Mutations in a minibinder designed against a MoaD/ThiS family protein

An exposed phenylalanine stands near the C-terminus of the target, a MoaD/ThiS family protein from Actinomycetota. All structures and outcomes below are computed, and none has been tested experimentally.

Target sequence: MSSALPIGTQIEGVQVRFWAGAKSAAGRSEMVVAPGSAREILAQLRGELGESFYSIAANSSLLLDGGALHDLDRPLFPGSTLEILPPFAGG

Starting binder, 65 residues: QSSEAIPEEISQIFLERFPDAEKMSDEEKKRYLREIFKEQGYDNVSDDYIEMDVRLFVAMLRERQ

Here is the predicted structure of the unmutated complex.
């Protein structure tokens, strides 16, 4: 495992982790994005990863640093980890 | 019509069997969740999905106090 995690970008970034169907739709397990609220980050990911990804992500549960995130307009600080966890039955 | 990330019946069974689930390691939670999924007829749940469920389950426990 490399110790070269995005050190140059982590000063200003939020790490996004994708699980299950969100990982498949994103084509990757994680990425770093510009800081903002979860709503803003999801909008950015919609533009970068496309509508099929967004349809999954918009119905997903969100975790901020391992805790449930319910307020999508709460600003996320640089260095935070946002996780996207899709529903089980894919409804 | 349920759309939860973890089926309610699975989480309910887990909590009934393991009232001290918050004290379990994540690896223990993963093993026992897989067993419960298997008992409920979900034999092909991926390791990735089980790991996701453990993370969600921990967050749910933290919200309950």
């Amino acid at each position: 495992m490399s110790s070269a995690l995005p050190i140059g970008t982590q000063i200003e970034g939020v790490q996004v982790r994708f699980w299950a169907g969100a990982k498949s739709a994103a084509g990757r397990s994680e990425m770093v994005v510009a800081p903002g609220s979860a709503r803003e980050i999801l909008a950015q990911l919609r533009g970068e990863l496309g509508e099929s990804f967004y349809s999954i992500a918009a119905n997903s549960s969100l975790l901020l640093d391992g805790g449930a995130l319910h307020d999508l307009d709460r600003p996320l600080f640089p260095g935070s980890t946002l996780e996207i966890l899709p529903p089980f039955a894919g409804g | 019509q349920s759309s939860e990330a973890i089926p309610e019946e699975i989480s309910q069974i887990f909590l009934e069997r393991f009232p001290d689930a918050e004290k379990m390691s994540d690896e223990e939670k993963k093993r026992y969740l897989r067993e419960i999924f298997k008992e409920q007829g979900y034999d092909n749940v991926s390791d990735d999905y089980i790991e996701m469920d453990v993370r969600l389950f921990v967050a749910m426990l933290r919200e309950r106090q």

The binder initially surrounds target Phe88 with Pro7, Phe37, Tyr42 and Tyr49, while its third helix crosses the target's Trp19 and Leu85. Each design is compared with the reference, the best design up to that point. Mutated positions always belong to the binder.

With tryptophan in place of Asp48 and tyrosine in place of Met52, the predicted interaction loses much of its strength. No reliable binding arrangement emerges. Asp48 makes a salt bridge to target Lys23 and a hydrogen bond to the Ala20 backbone, while Met52 rests on the target's Trp19, Ala20 and Leu85. Lost charge or added bulk could be responsible.

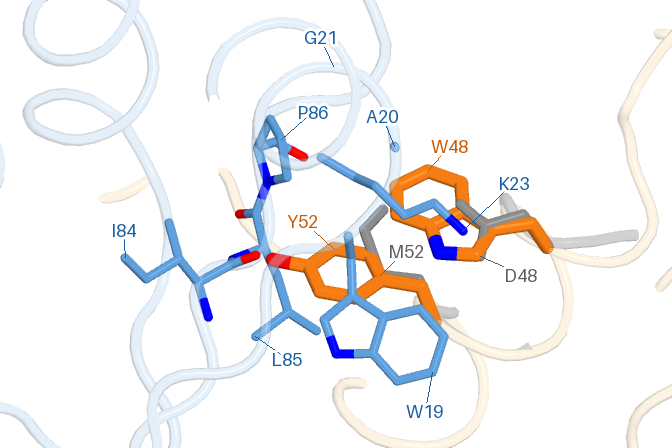
Tryptophan 48 and tyrosine 52, laid onto the earlier pose near target Trp19, Ala20, Lys23 and Leu85, with old side chains gray, new ones orange and target residues blue. Here and below, any dashes link polar atoms that lie close in one sampled model; a bond that most other predictions lack is treated as absent in the text.

The model estimates that glutamate in place of Asp48, with glutamine in place of Tyr49, boosts binding. The longer glutamate keeps both polar interactions and also reaches target Trp19. Gln49 still touches target Phe88, although binder Glu4 loses its backbone hydrogen bond to that residue. Neither mutation can be credited alone, and both enter the reference.

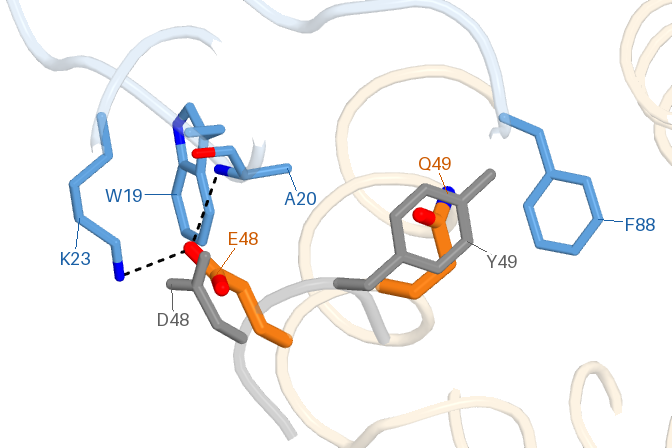
Glutamate 48 and glutamine 49 with target Trp19, Ala20, Lys23 and Phe88.

For leucine in place of Met52 and threonine in place of Glu63, the predicted verdict is a greatly impaired binder. Its placement becomes uncertain. In the reference, Met52 lies against the target's Trp19, Leu85 and Pro86, and Glu63 hydrogen-bonds to target His70. Branched leucine may fit poorly, or threonine may be too short.

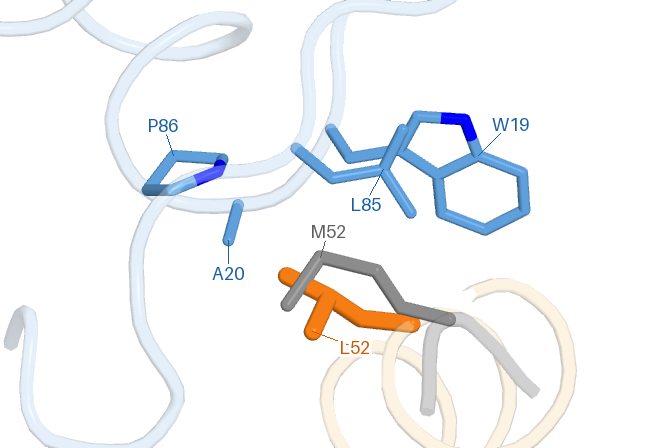
Leucine in place of Met52, with target Trp19, Ala20, Leu85 and Pro86.

Glutamine in place of Arg55 sharply weakens the predicted interaction. The model cannot settle on a bound position. Arg55, in the third helix, leans on target Trp19 and pairs with Glu83. Neutral glutamine cannot form that salt bridge, which apparently matters more than relieving repulsion from nearby target Arg17.

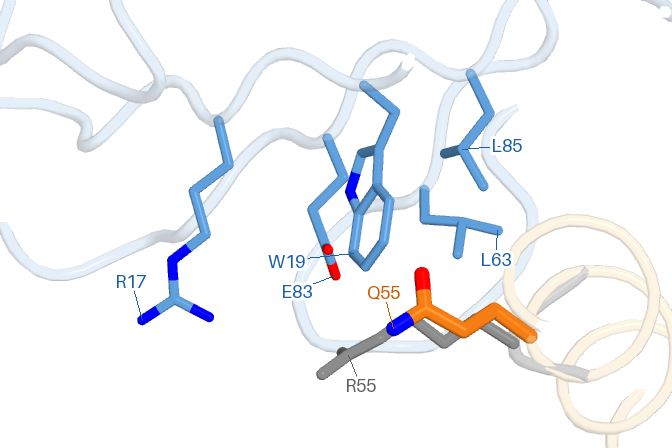
Glutamine in place of Arg55, with target Arg17, Trp19 and Glu83.

Threonine in place of Pro7 is estimated to boost binding greatly, and it joins the reference. Proline, in the first helix, only rests against target Phe88. Threonine touches Pro87 and hydrogen-bonds to the Phe88 backbone, as binder Ser3 now also does. Binder Leu56 reaches target Ser61, while Arg62 loses a hydrogen bond to target Gly66. Replacing proline with a hydrogen-bond donor probably helps secure the target's tail.

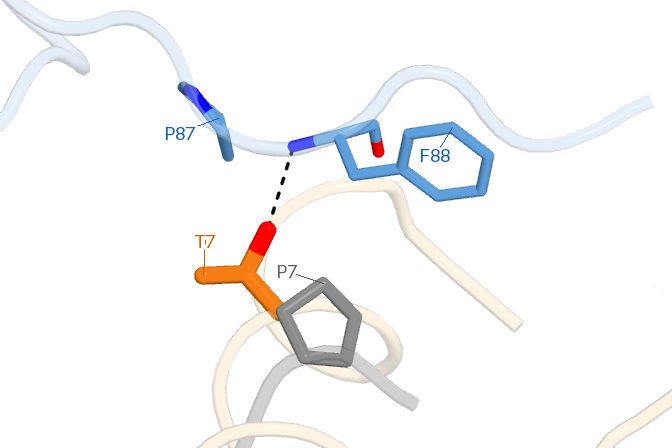
Threonine in place of Pro7, with target Pro87 and Phe88.

Tryptophan in place of Phe37 and leucine in place of Glu51 yield a binder predicted to be impaired. The new residues keep their predecessors' partners, target Phe88 and Trp19 respectively. However, binder Thr7 leaves Pro87, and Leu56 shifts from target Ser61 to Leu85, suggesting that one or both mutations disturb the fit.

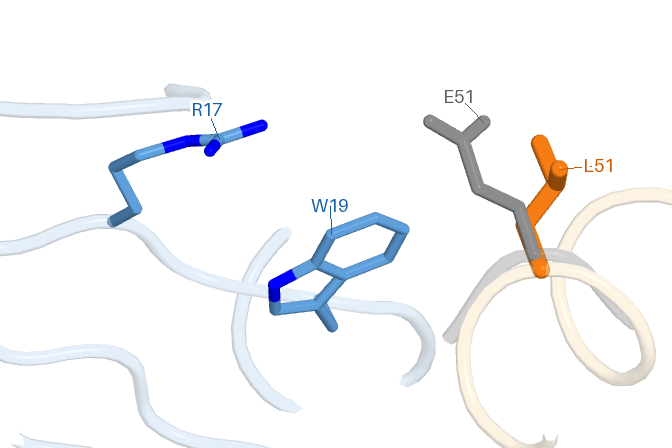
Leucine in place of Glu51, with target Arg17 and Trp19.

The modelled interaction loses strength with valine in place of Glu4 and phenylalanine in place of Thr7. Both original residues touch target Pro87, whereas neither replacement engages the target consistently. The hydrogen bond from position 7 disappears, and contacts gained by binder Ser3, Leu56 and Arg62 apparently do not compensate.

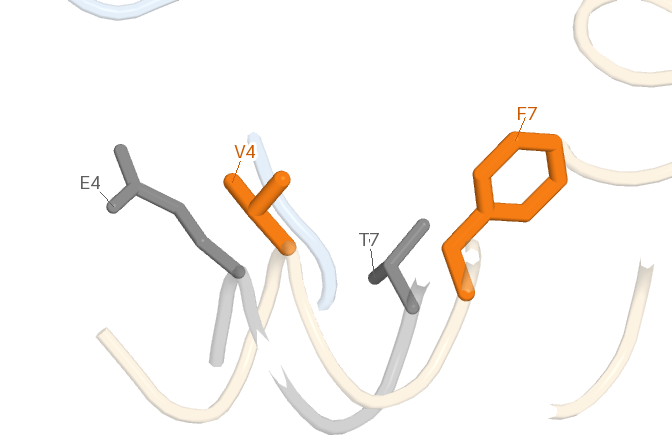
Valine 4 and phenylalanine 7, with the old binder laid onto the new pose and no target residue close enough to draw.

The model estimates that proline in place of Ser3, with arginine in place of Tyr32, leaves binding about unchanged. Proline keeps contact with target Pro87 and trades serine's hydrogen bond for nonpolar contact with Phe88, perhaps an even exchange. Position 32, in the second helix, stays clear of the target. The reference stands.

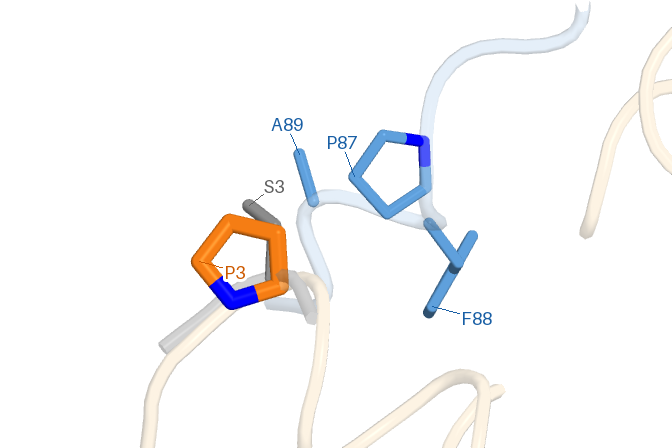
Proline in place of Ser3, with target Pro87, Phe88 and Ala89.

Valine in place of Ser3 and leucine in place of Met52 give a severely impaired binder in the prediction. No dependable complex forms. Valine lacks serine's hydroxyl, but so does the tolerated proline. Suspicion therefore falls on leucine, shared with an earlier poor design, which may not follow the target's Trp19, Leu85 and Pro86 as flexible methionine does. It is never tested alone.

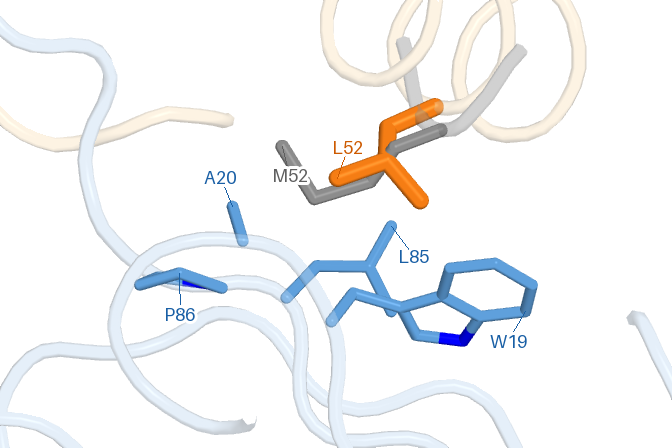
Leucine at position 52, with target Trp19, Ala20, Leu85 and Pro86.

With lysine in place of Arg55, the predicted interaction roughly keeps its strength. Lysine preserves the Glu83 salt bridge and Trp19 contact, remains near Arg17, and also touches target Leu63. Set beside the glutamine result, this points to a need for positive charge. Arginine stays in the reference.

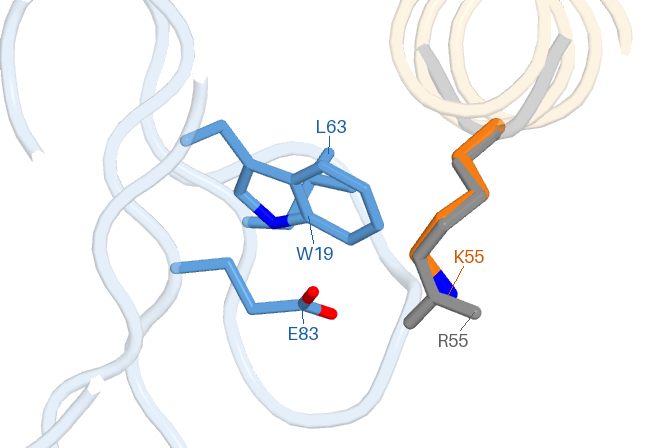
Lysine in place of Arg55, with target Trp19, Leu63 and Glu83.

Proline in place of Ser3, combined with glutamine in place of Thr7, diminishes estimated binding. Both still touch target Pro87, and proline meets Phe88, but neither hydrogen-bonds to its backbone. Binder Met52 also leaves target Ala20. Since proline is tolerated alongside Thr7, glutamine is the likelier cause, perhaps being too long to make threonine's bond.

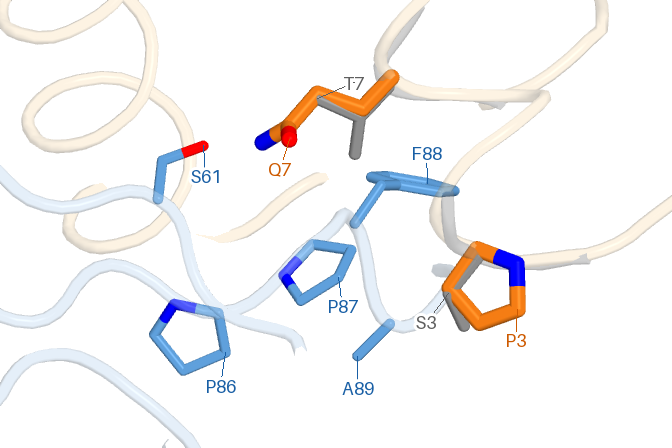
Proline 3 and glutamine 7 with target Pro86, Pro87, Phe88 and Ala89.

For proline in place of Ser3 and asparagine in place of Gln12, the predicted verdict is an improved binder. Proline gives up serine's hydrogen bond and now lies against target Pro87 and Ala89. Position 12 makes no lasting target contact before or after. Proline brings no gain in its other pairings, so the cause is unresolved. Both mutations are carried forward.

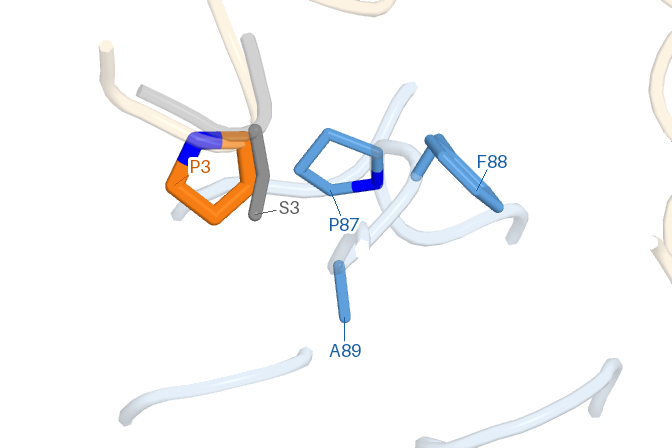
Proline at position 3, with target Pro87, Phe88 and Ala89.

The computed interaction holds about the same strength with alanine in place of Lys38. Neither side chain at this second-helix position engages the target, consistent with the neutral result. The mutation is not retained.

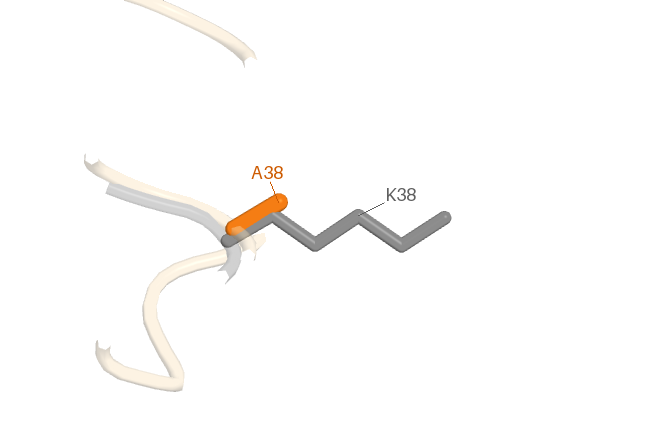
Alanine in place of Lys38, with no target residue close enough to draw.

The model estimates that glutamine in place of Glu4, with serine in place of Ala21, greatly diminishes binding. Position 4 leaves target Pro87, and binder Thr7 loses both Pro87 and its Phe88 hydrogen bond. Binder Pro3 moves from Ala89 to Phe88. Position 21, in a loop, is away from the interface, so any effect there is presumably indirect.

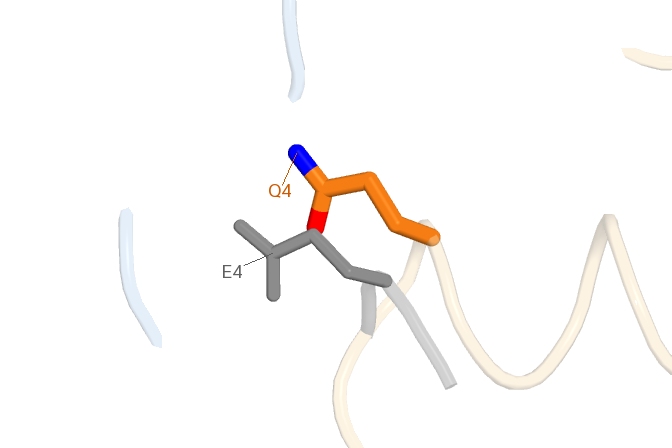
Glutamine in place of Glu4, with the old binder laid onto the new pose and no target residue close enough to draw.

Arginine in place of Val58 gives a binder predicted to be impaired. Neither residue at this third-helix position contacts the target steadily, yet binder Pro3 releases Ala89 and Thr7 releases Pro87 and Phe88. This loosening may explain the decline, but the contacts do not reveal its origin.

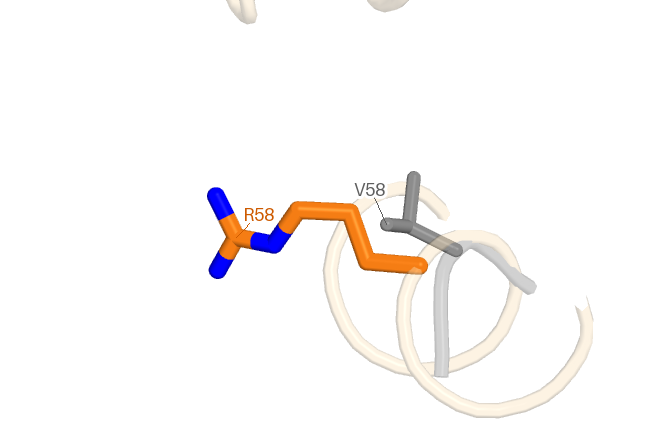
Arginine in place of Val58, with no target residue close enough to draw.

With glutamine in place of Glu4 and lysine in place of Arg55, predicted strength stays near that of the reference. Gln4 keeps the contact with target Pro87, and Lys55 retains Trp19 and the Glu83 salt bridge while adding Leu63. Glutamine can thus be tolerated, hinting that Ser21 contributes to the earlier loss. Neither mutation is kept.

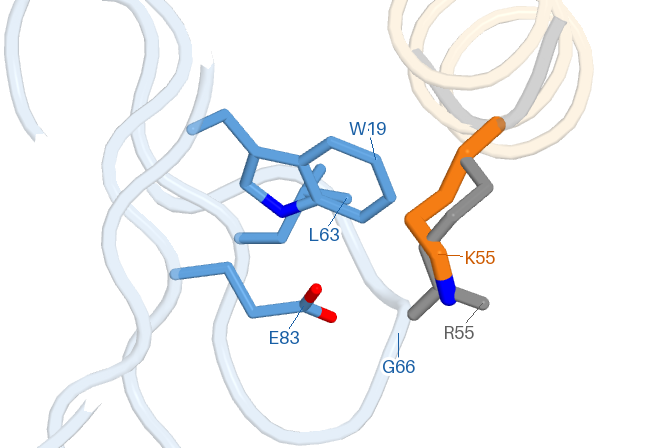
Lysine at position 55, with target Trp19, Leu63, Gly66 and Glu83.

The best design overall carries Pro3, Thr7, Asn12, Glu48 and Gln49. It has a confidently modelled interface and is predicted to bind far better than the starting binder.

Final sequence: QSPEAITEEISNIFLERFPDAEKMSDEEKKRYLREIFKEQGYDNVSDEQIEMDVRLFVAMLRERQ

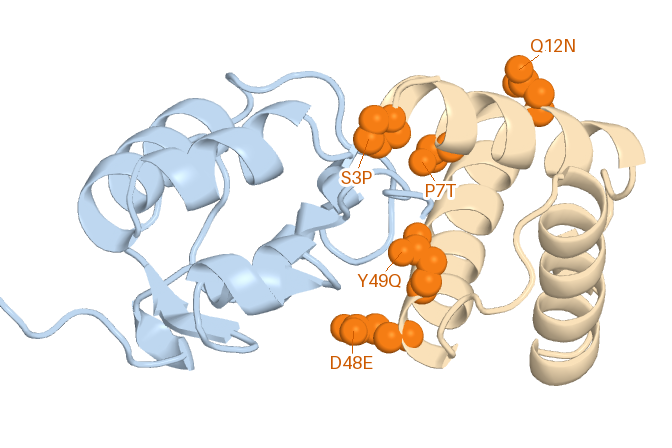
The final complex, with the target pale blue, the binder pale orange and side chains that differ from the start as orange spheres.

The predictions favor a binder that holds both the target's tail and its Trp19 surface. At the tail, binder Ile6, Phe37, Tyr42, Val45 and Gln49 enclose Phe88, while Pro3 and Glu4 touch Pro87. Position 7 is best served by threonine, a small residue able to hydrogen-bond to the Phe88 backbone. Along the third helix, the predictions favor an acid at 48 for target Lys23 and the Ala20 backbone, flexible methionine at 52 for Trp19, Leu85 and Pro86, and arginine or lysine at 55 for Glu83.

The clearest mutations to avoid are glutamine at 55 and arginine at 58. Evidence from paired mutations also argues against leucine or tyrosine at 52, tryptophan at 48, and phenylalanine or glutamine at 7. Even away from the interface, the predictions favor only those mutations that leave Thr7's hold on the tail intact.